Mutating a nanobody against a DNA packaging protein

The target, a DNA packaging protein or possibly one domain of it: MTVTVEDMRVMLNLDDDEGEKLLLVYIASATSFVKKAISTEADDAFFDRDDVAPLFKTAVMARTGTLYTYRVDTGDSSTYPIDATTNSIVGQLRGVYAVYAEEEANG

The starting nanobody (VHH): QVQLQESGGGLVQPGGSLRLSCAASGSSISRYVAGWYRQAPGKQREPVAISISGDTLVYAEPVKGRFTISRDNAQNKVYLQMNSLKPEDTAVYYCWLLNERTEEDSWGQGTQVTVSS

Predicted starting complex, target first:
Amino acid sequence: MTVTVEDMRVMLNLDDDEGEKLLLVYIASATSFVKKAISTEADDAFFDRDDVAPLFKTAVMARTGTLYTYRVDTGDSSTYPIDATTNSIVGQLRGVYAVYAEEEANG
Amino acid sequence: QVQLQESGGGLVQPGGSLRLSCAASGSSISRYVAGWYRQAPGKQREPVAISISGDTLVYAEPVKGRFTISRDNAQNKVYLQMNSLKPEDTAVYYCWLLNERTEEDSWGQGTQVTVSS
Repeated sequence: MTVTVEDMRVMLNLDDDEGEKLLLVYIASATSFVKKAISTEADDAFFDRDDVAPLFKTAVMARTGTLYTYRVDTGDSSTYPIDATTNSIVGQLRGVYAVYAEEEANG
Repeated sequence: QVQLQESGGGLVQPGGSLRLSCAASGSSISRYVAGWYRQAPGKQREPVAISISGDTLVYAEPVKGRFTISRDNAQNKVYLQMNSLKPEDTAVYYCWLLNERTEEDSWGQGTQVTVSS
């Protein structure tokens, strides 16, 4: 479940050619951010699980949308506001990862 | 318009290190996505390392753990520290800035990095 530029254009109601360069960059940024926020040690197998992937994609899309929407409002600051949806999903997936990691250690 | 000037390229042996520097003028880089791309002979230009507002850093898989992008907003500079260099890292390296407000990008002239015995 990879977030695409087209996913973001649909979500943000953008024109077909709009935002190509920025969305590619923000998707990559959001993906890295959300993965690290959940666990710095989880591999792709965790993020590909059926009970993880849809939430993970949603969190990445929410963060990407926030980055794109607020790009003009950041002023001189390099910090973007953290979206409540992303925070909620990260919290949920940290819990899922803790169980997953314990199962892997015991198995 | 922002103007970009790279420096620090050169010839280095495998396992060596280089530090690329990119000086920006004409605007503050604080509102830009900053990055380094590279283009090897006969290949398309590809992203290497990207620094997105604040401390969010994204690396291409072949360079993870070996390359580090950083920036100094006060001096208006972007850096690429390249360690454990391999022959396949041989390419022209380009500094790149993307204006988050206008979606316009700017490219440097490129600096040659050659990794060879």

Both chains are numbered sequentially, without an antibody numbering scheme. The target site comprises a helical stretch from Lys21 to Ser32, helical residues Arg63 and Tyr70, and a loop from Arg71 to Tyr80. Every structure and binding effect here is computed, not measured.

Each variant is made from and compared with the parent, the best design so far. Mutations are always in the nanobody, and the residues they contact belong to the target.

1. Ile52 in CDR2 packs against the target's Val25, Tyr26 and Ser29, and Leu98 in CDR3 against Lys21 and Leu22. Is Ile52Asn with Leu98Pro worth synthesizing for tighter binding? Prediction: No, it probably binds worse. No reliable pose emerges. Asparagine is polar and proline constrains the backbone, so either could spoil the hydrophobic packing.

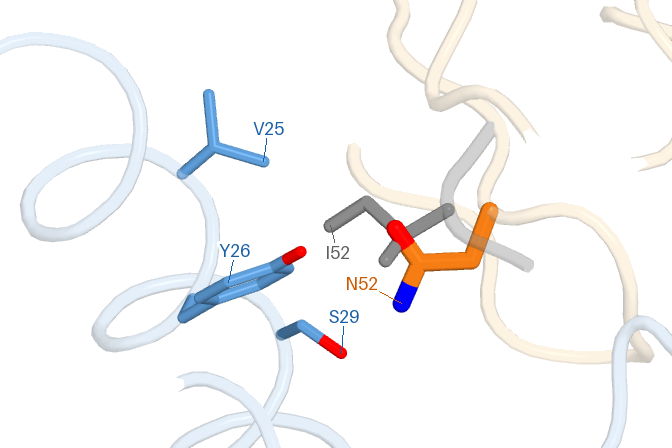
Ile52Asn, overlaid on the parent's pose, near Val25, Tyr26 and Ser29, with the old side chain gray, the new one orange and target residues blue. These views use one predicted model apiece and draw its polar contacts as dashes; only those that persist from model to model count as bonds in the text.

2. Asp105 in CDR3 lies against the target's Lys21 and forms a salt bridge with it. If the parent acquires Asp105Ile, which way does binding move? Prediction: Downward, most likely. The variant cannot be placed with confidence. Isoleucine has no charge to offer the lysine, which plausibly explains the decline.

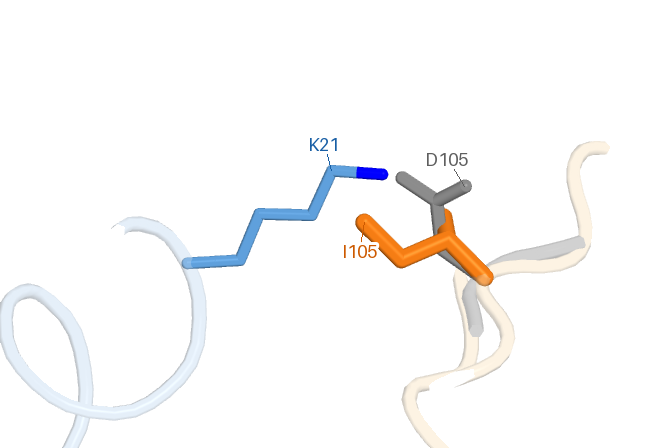
Asp105Ile near Lys21, overlaid on the parent's pose.

3. Consider Asp105Lys, which replaces the same partner of Lys21. Does it raise, lower or preserve binding? Prediction: It lowers it. The pose is again uncertain. Two positive charges would face each other, probably turning attraction into repulsion.

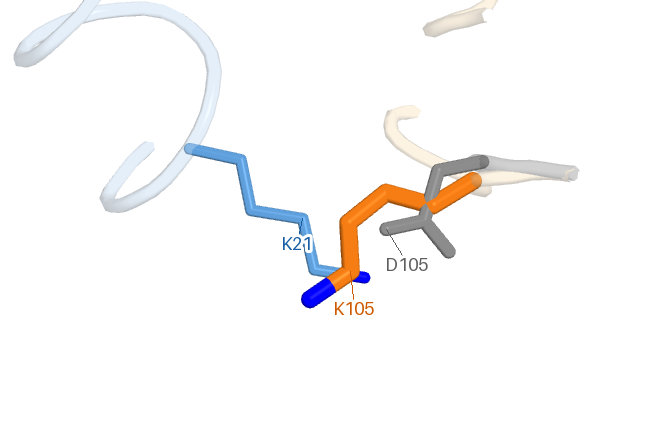
Asp105Lys beside Lys21, superimposed on the parent's pose.

4. Glu100 in CDR3 touches the target's Leu22 and Tyr26, hydrogen-bonds to Tyr26, and bonds through its backbone to Arg71. Is Glu100Leu better, worse or a tie? Prediction: A tie. The pose shifts, and Leu100 rests on Leu22, Val25 and Thr74. Ile52 gains Ala28, while Thr56 loses Ser29 and Leu98 loses Leu22. New hydrophobic contact may offset the missing hydrogen bonds.

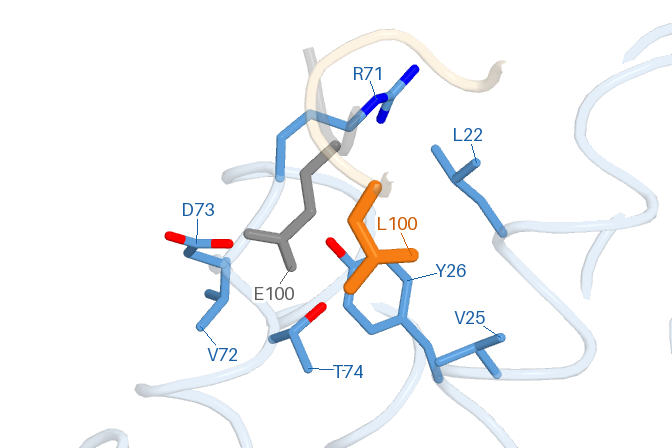
Glu100Leu with Leu22, Val25, Tyr26 and the loop from Arg71 to Thr74.

5. Ile52 and Leu98 still cover the target helix between Lys21 and Ser29. Would Ile52Met with Leu98Asp be worth making for a tighter hold? Prediction: No, binding probably weakens. There is no trustworthy pose to inspect. Aspartate is a poor chemical match for Leu22, though the methionine may share the blame.

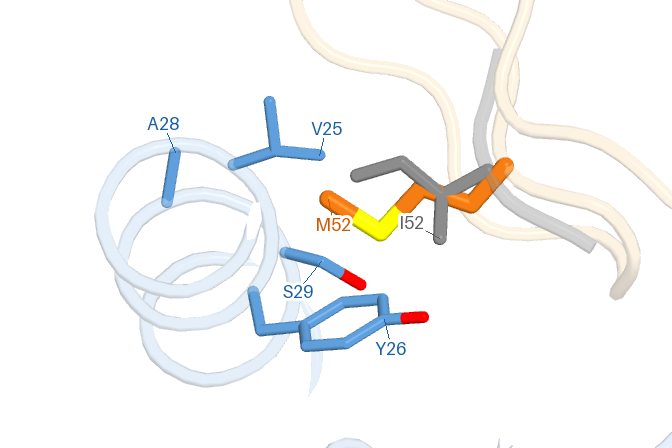
Ile52Met, laid onto the parent's pose, with Val25, Tyr26, Ala28 and Ser29.

6. Ile52 packs against the target's Tyr26, and Glu100 hydrogen-bonds to it. Where does binding go with Ile52Phe and Glu100Arg together? Prediction: Down, most likely. The complex is not modelled confidently. Phenylalanine may crowd the helix, or arginine may be unwelcome near the target's Arg71.

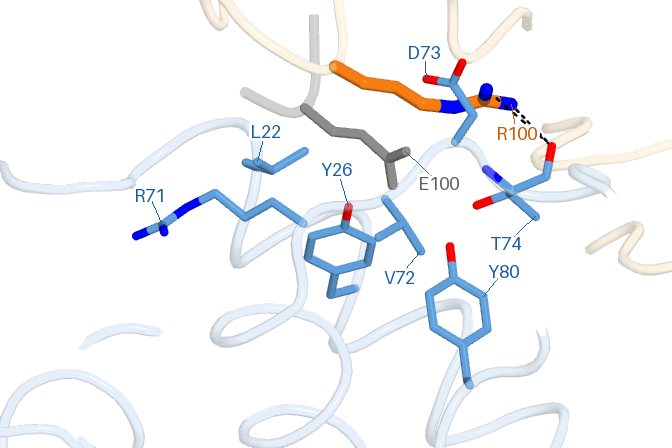
Glu100Arg among Leu22, Tyr26, Arg71 to Thr74, and Tyr80.

7. Ile52 sits on Val25, Tyr26 and Ser29, while its CDR2 neighbor Ser53 only grazes the target's Tyr80. Do Ile52Leu and Ser53Arg raise, lower or preserve binding? Prediction: They raise it, and this variant becomes the parent. Leu52 keeps all three contacts. Arg53 lies against Tyr80 and hydrogen-bonds to the Tyr70 backbone, although Thr56 loses Ser29. Arginine's reach is a plausible source of the gain, but neither mutation is tested alone.

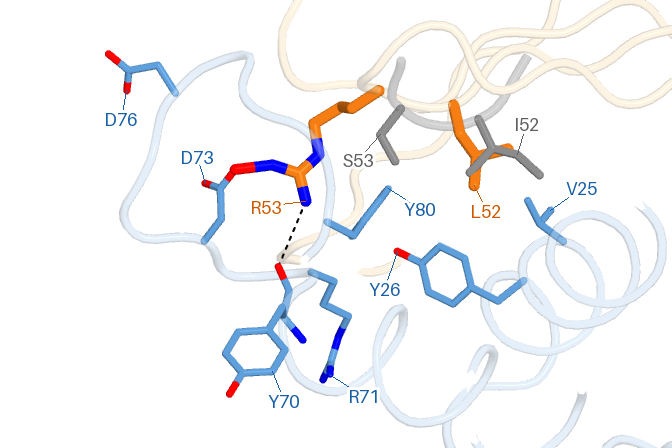
Ile52Leu and Ser53Arg with target residues including Val25, Tyr26, Tyr70 and Tyr80.

8. Leu98 rests against the target's Lys21 and Leu22. Which tag fits Leu98Ser: better, worse or tie? Prediction: Worse, by a large margin. No dependable pose is found. Small, polar serine presumably cannot cover Leu22 and the hydrocarbon stem of Lys21. This single mutation suggests that losing Leu98 also hurt variants 1 and 5.

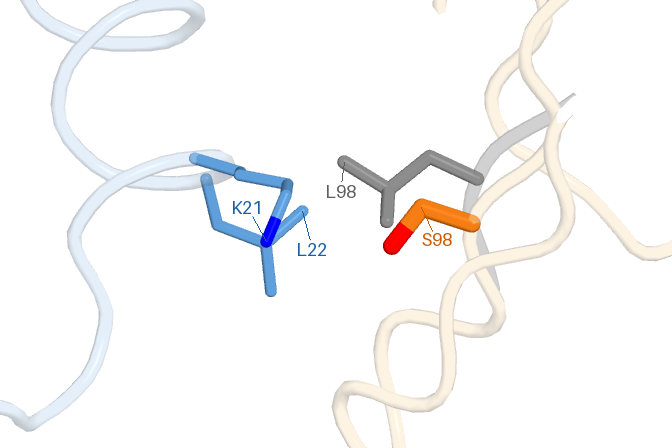
Leu98Ser next to Lys21 and Leu22.

9. Ile50 in CDR2 contacts the target's Val25, and Leu52 contacts Val25, Tyr26 and Ser29. Is Ile50Leu with Leu52Tyr worth synthesizing for tighter binding? Prediction: No, it probably binds less well. Leu50 makes no lasting contact, and Tyr52 keeps only Ser29. The nanobody's Val33 picks up Val25, but Glu103 loses its hydrogen bond to the Gly19 backbone. Thinner CDR2 packing on the helix is the likely cost.

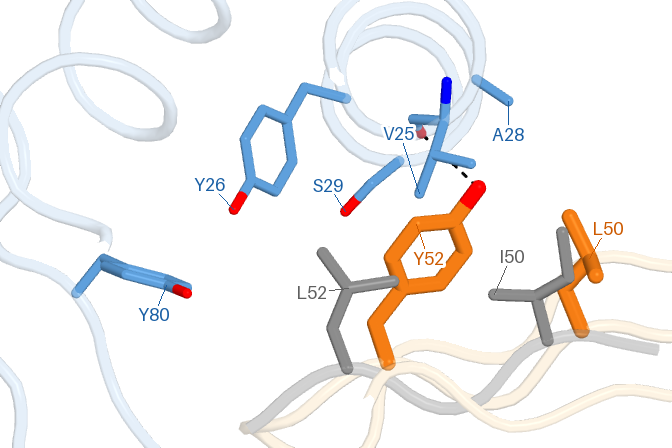
Ile50Leu and Leu52Tyr with Val25, Tyr26, Ala28, Ser29 and Tyr80.

10. Ile50 touches Val25, while Glu103 in CDR3 touches the target's Leu22 and hydrogen-bonds to the Gly19 backbone. If the parent acquires Ile50Trp and Glu103Gly, which way does binding move? Prediction: Upward, most likely, and both mutations are carried forward. Trp50 spans Leu24, Val25 and Ala28, whereas Gly103 only skims Lys21 and Leu22. Val33 gains Val25, and the nanobody's Arg31 and Arg53 gain hydrogen bonds to the backbones of Gly75 and Ser77, respectively. The broad indole ring may suit this hydrophobic patch, though its effect cannot be separated from the glycine's.

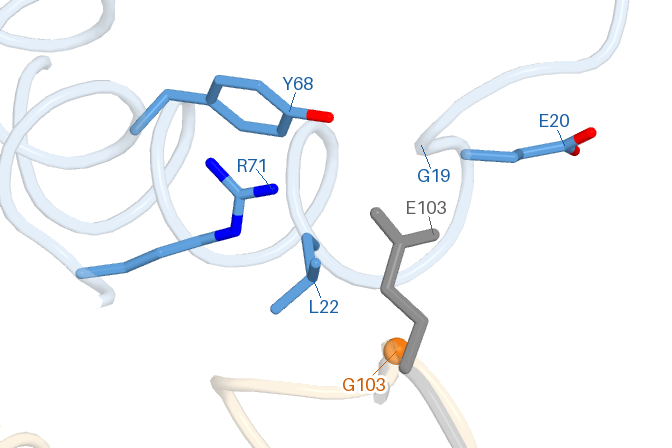
Glu103Gly with Gly19, Glu20, Leu22, Tyr68 and Arg71.

11. Glu100 now touches Leu22, hydrogen-bonds to Tyr26 and Tyr80, and keeps its backbone bond to Arg71. Does Glu100Gly raise, lower or preserve binding? Prediction: It lowers it sharply. The pose shifts, leaving Gly100 in faint contact with Leu22, Tyr26, Arg71 and Thr74. Arg31 loses its bonds to the Asp73 and Gly75 backbones, and Leu52 loses Tyr26. Since leucine ties in an earlier parent, this position seems to need a side chain that fills the space, not necessarily a charge.

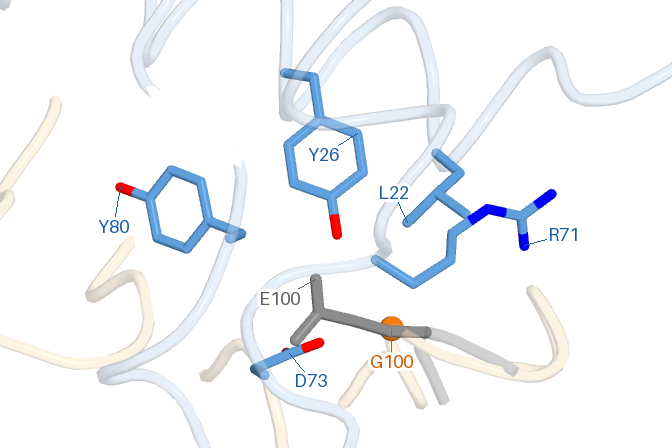
Glu100Gly with Leu22, Tyr26, Arg71, Asp73 and Tyr80.

12. Arg53 lies on Tyr80 and hydrogen-bonds to the backbones of Tyr70, Arg71 and Ser77, while Val58 in CDR2 covers Ala28 and Ser29. Is Arg53Asn with Val58Gly better, worse or a tie? Prediction: Much worse. Asn53 just brushes Ser78, and Gly58 has no stable contact. The nanobody's Leu57 gains Ser29, but Trp50 loses Leu24 and Val25, and Arg31 loses Gly75. Shortening both side chains probably loosens the hold on loop and helix together.

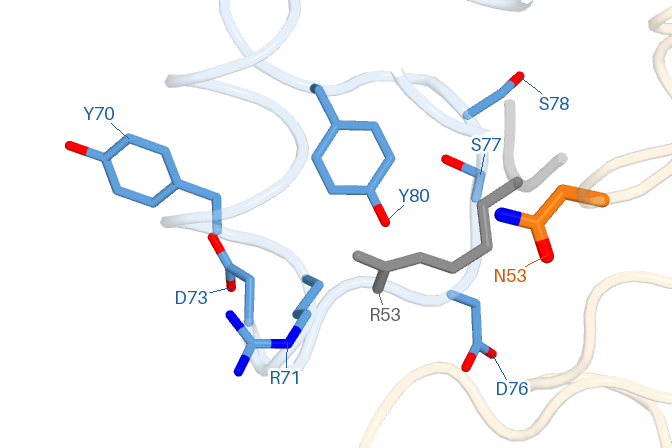
Arg53Asn with target residues including Tyr70, Arg71, Ser77, Ser78 and Tyr80.

13. Leu57 in CDR2 grazes the target's Ser32, and Asp105 pairs with Lys21. Is Leu57Val with Asp105Gln worth making for tighter binding? Prediction: No, it probably binds far worse. Val57 has no persistent contact, and Gln105 touches Lys21 without a salt bridge. Arg53 loses its bond to Ser77, Glu100 its backbone bond to Arg71, and the nanobody's Trp96 its packing on Val25. Given variants 2 and 3, the missing negative charge is the likelier cause.

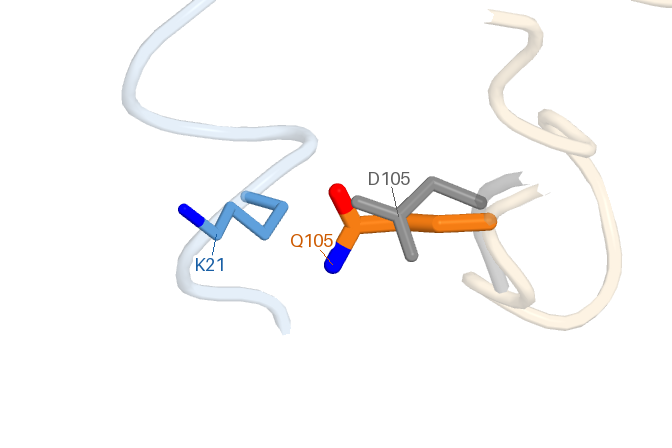
Asp105Gln beside Lys21.

14. Arg31 in CDR1 hydrogen-bonds to the Asp73 and Gly75 backbones and forms a salt bridge with Asp73, while Gly103 skims Lys21 and Leu22. Where do Arg31Leu and Gly103Tyr take binding? Prediction: Downward, most likely. Leu31 keeps no regular contact. Tyr103 hydrogen-bonds to Glu18, Tyr68 and Arg71 and packs against Glu18, Gly19 and Leu22. Losing the arginine's hold on the loop may outweigh these additions, but the tyrosine's own effect is unknown.

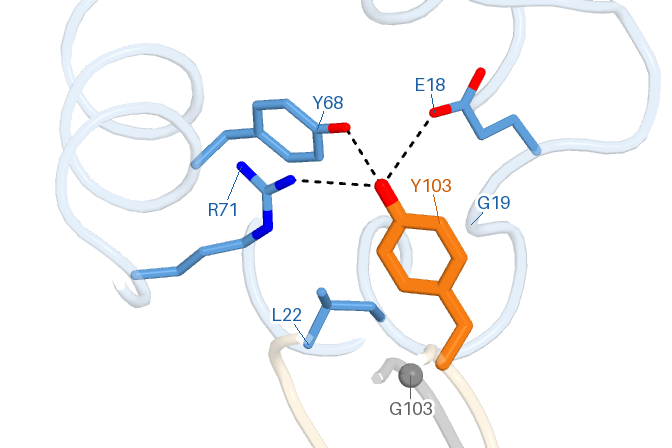
Gly103Tyr with Glu18, Gly19, Leu22, Tyr68 and Arg71.

15. Consider Leu57Ile, at a position that makes only glancing contact with Ser32. Does it raise, lower or preserve binding? Prediction: It preserves it, and the parent stays. Ile57 makes no consistent contact, so a conservative swap at the interface's edge probably changes little.

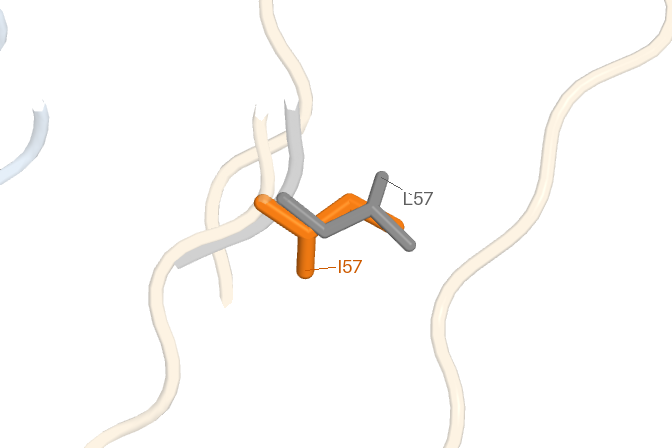
Leu57Ile, with no target residue close enough to be drawn.

16. Thr56 in CDR2 is now only in light contact with the target's Ser29. Which tag fits Thr56Lys: better, worse or tie? Prediction: Better, and the variant becomes the parent. Lys56 lies near the target's Arg63, a pairing of like charges that would normally be unfavorable. The contacts do not explain the gain.

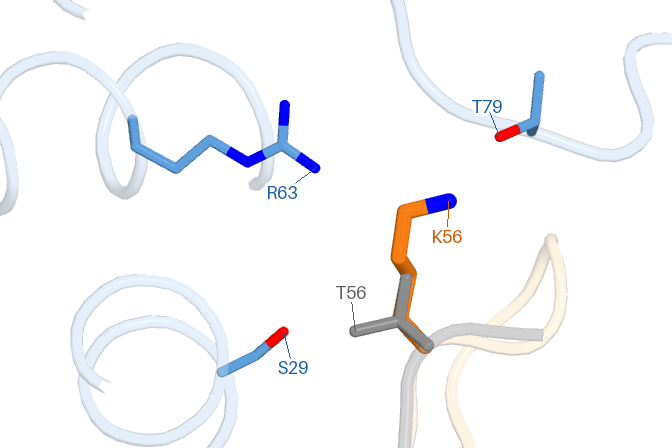
Thr56Lys with Ser29, Arg63 and Thr79.

17. Val33 in CDR1 packs against Val25, and Glu100 hydrogen-bonds to Tyr26, Tyr80 and, through its backbone, Arg71. Is Val33Ser with Glu100Phe worth synthesizing for tighter binding? Prediction: No, it probably binds much worse. No convincing pose results. Serine offers less hydrophobic surface, and phenylalanine lacks glutamate's hydrogen-bonding group and may be too bulky, so either could be responsible.

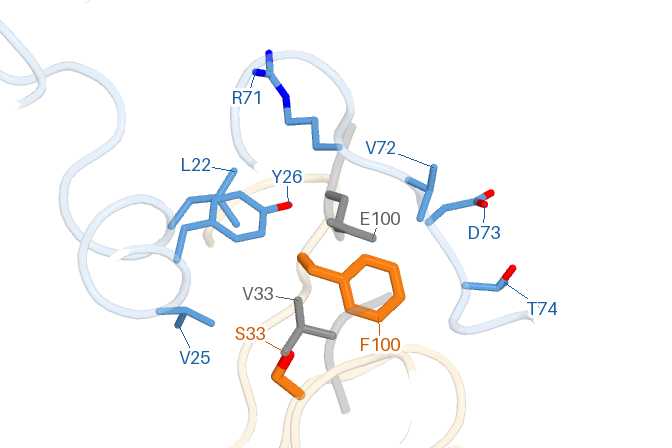
Val33Ser and Glu100Phe with Leu22, Val25, Tyr26 and Arg71 to Thr74.

The best design overall is variant 16, which carries Ile50Trp, Ile52Leu, Ser53Arg, Thr56Lys and Glu103Gly. It is predicted to bind far better than the starting nanobody, with moderate confidence in the modelled interface.

Its sequence: QVQLQESGGGLVQPGGSLRLSCAASGSSISRYVAGWYRQAPGKQREPVAWSLRGDKLVYAEPVKGRFTISRDNAQNKVYLQMNSLKPEDTAVYYCWLLNERTGEDSWGQGTQVTVSS

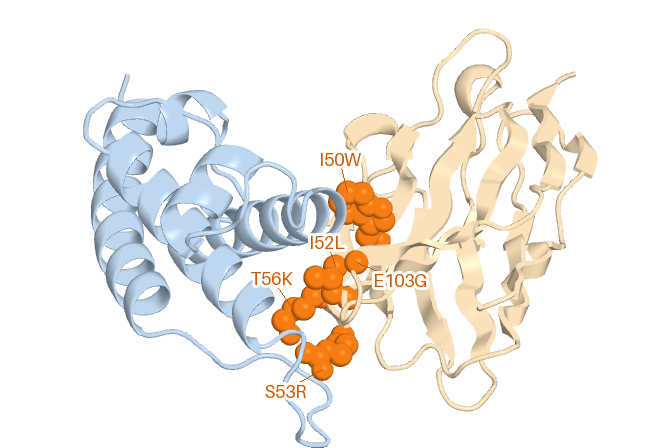
The final complex, with the target pale blue, the nanobody pale orange and side chains that differ from the start as orange spheres.

Along the target's helix, the predictions favor hydrophobic cover. The nanobody's Val33, Trp50, Leu52 and Trp96 converge on Val25, Val58 covers Ala28 and Ser29, and Leu98 covers Lys21 and Leu22. Lys21 also appears to want a negative partner, supplied by Asp105.

Toward the target's loop, they favor long side chains that form hydrogen bonds. Arg31 reaches the Asp73 and Gly75 backbones, Arg53 reaches Tyr70 and Tyr80, and Glu100 links Tyr26 and Tyr80, although leucine there ties in the starting design. Lys56 is favored for no evident reason, and position 57 tolerates isoleucine.

The clearest things to avoid, by these predictions, are serine at nanobody position 98, glycine at 100 and loss of the negative charge at 105. Aromatic residues at 52 and replacements of Arg31, Val33, Arg53 or Val58 also look risky, though that evidence comes only from paired mutations.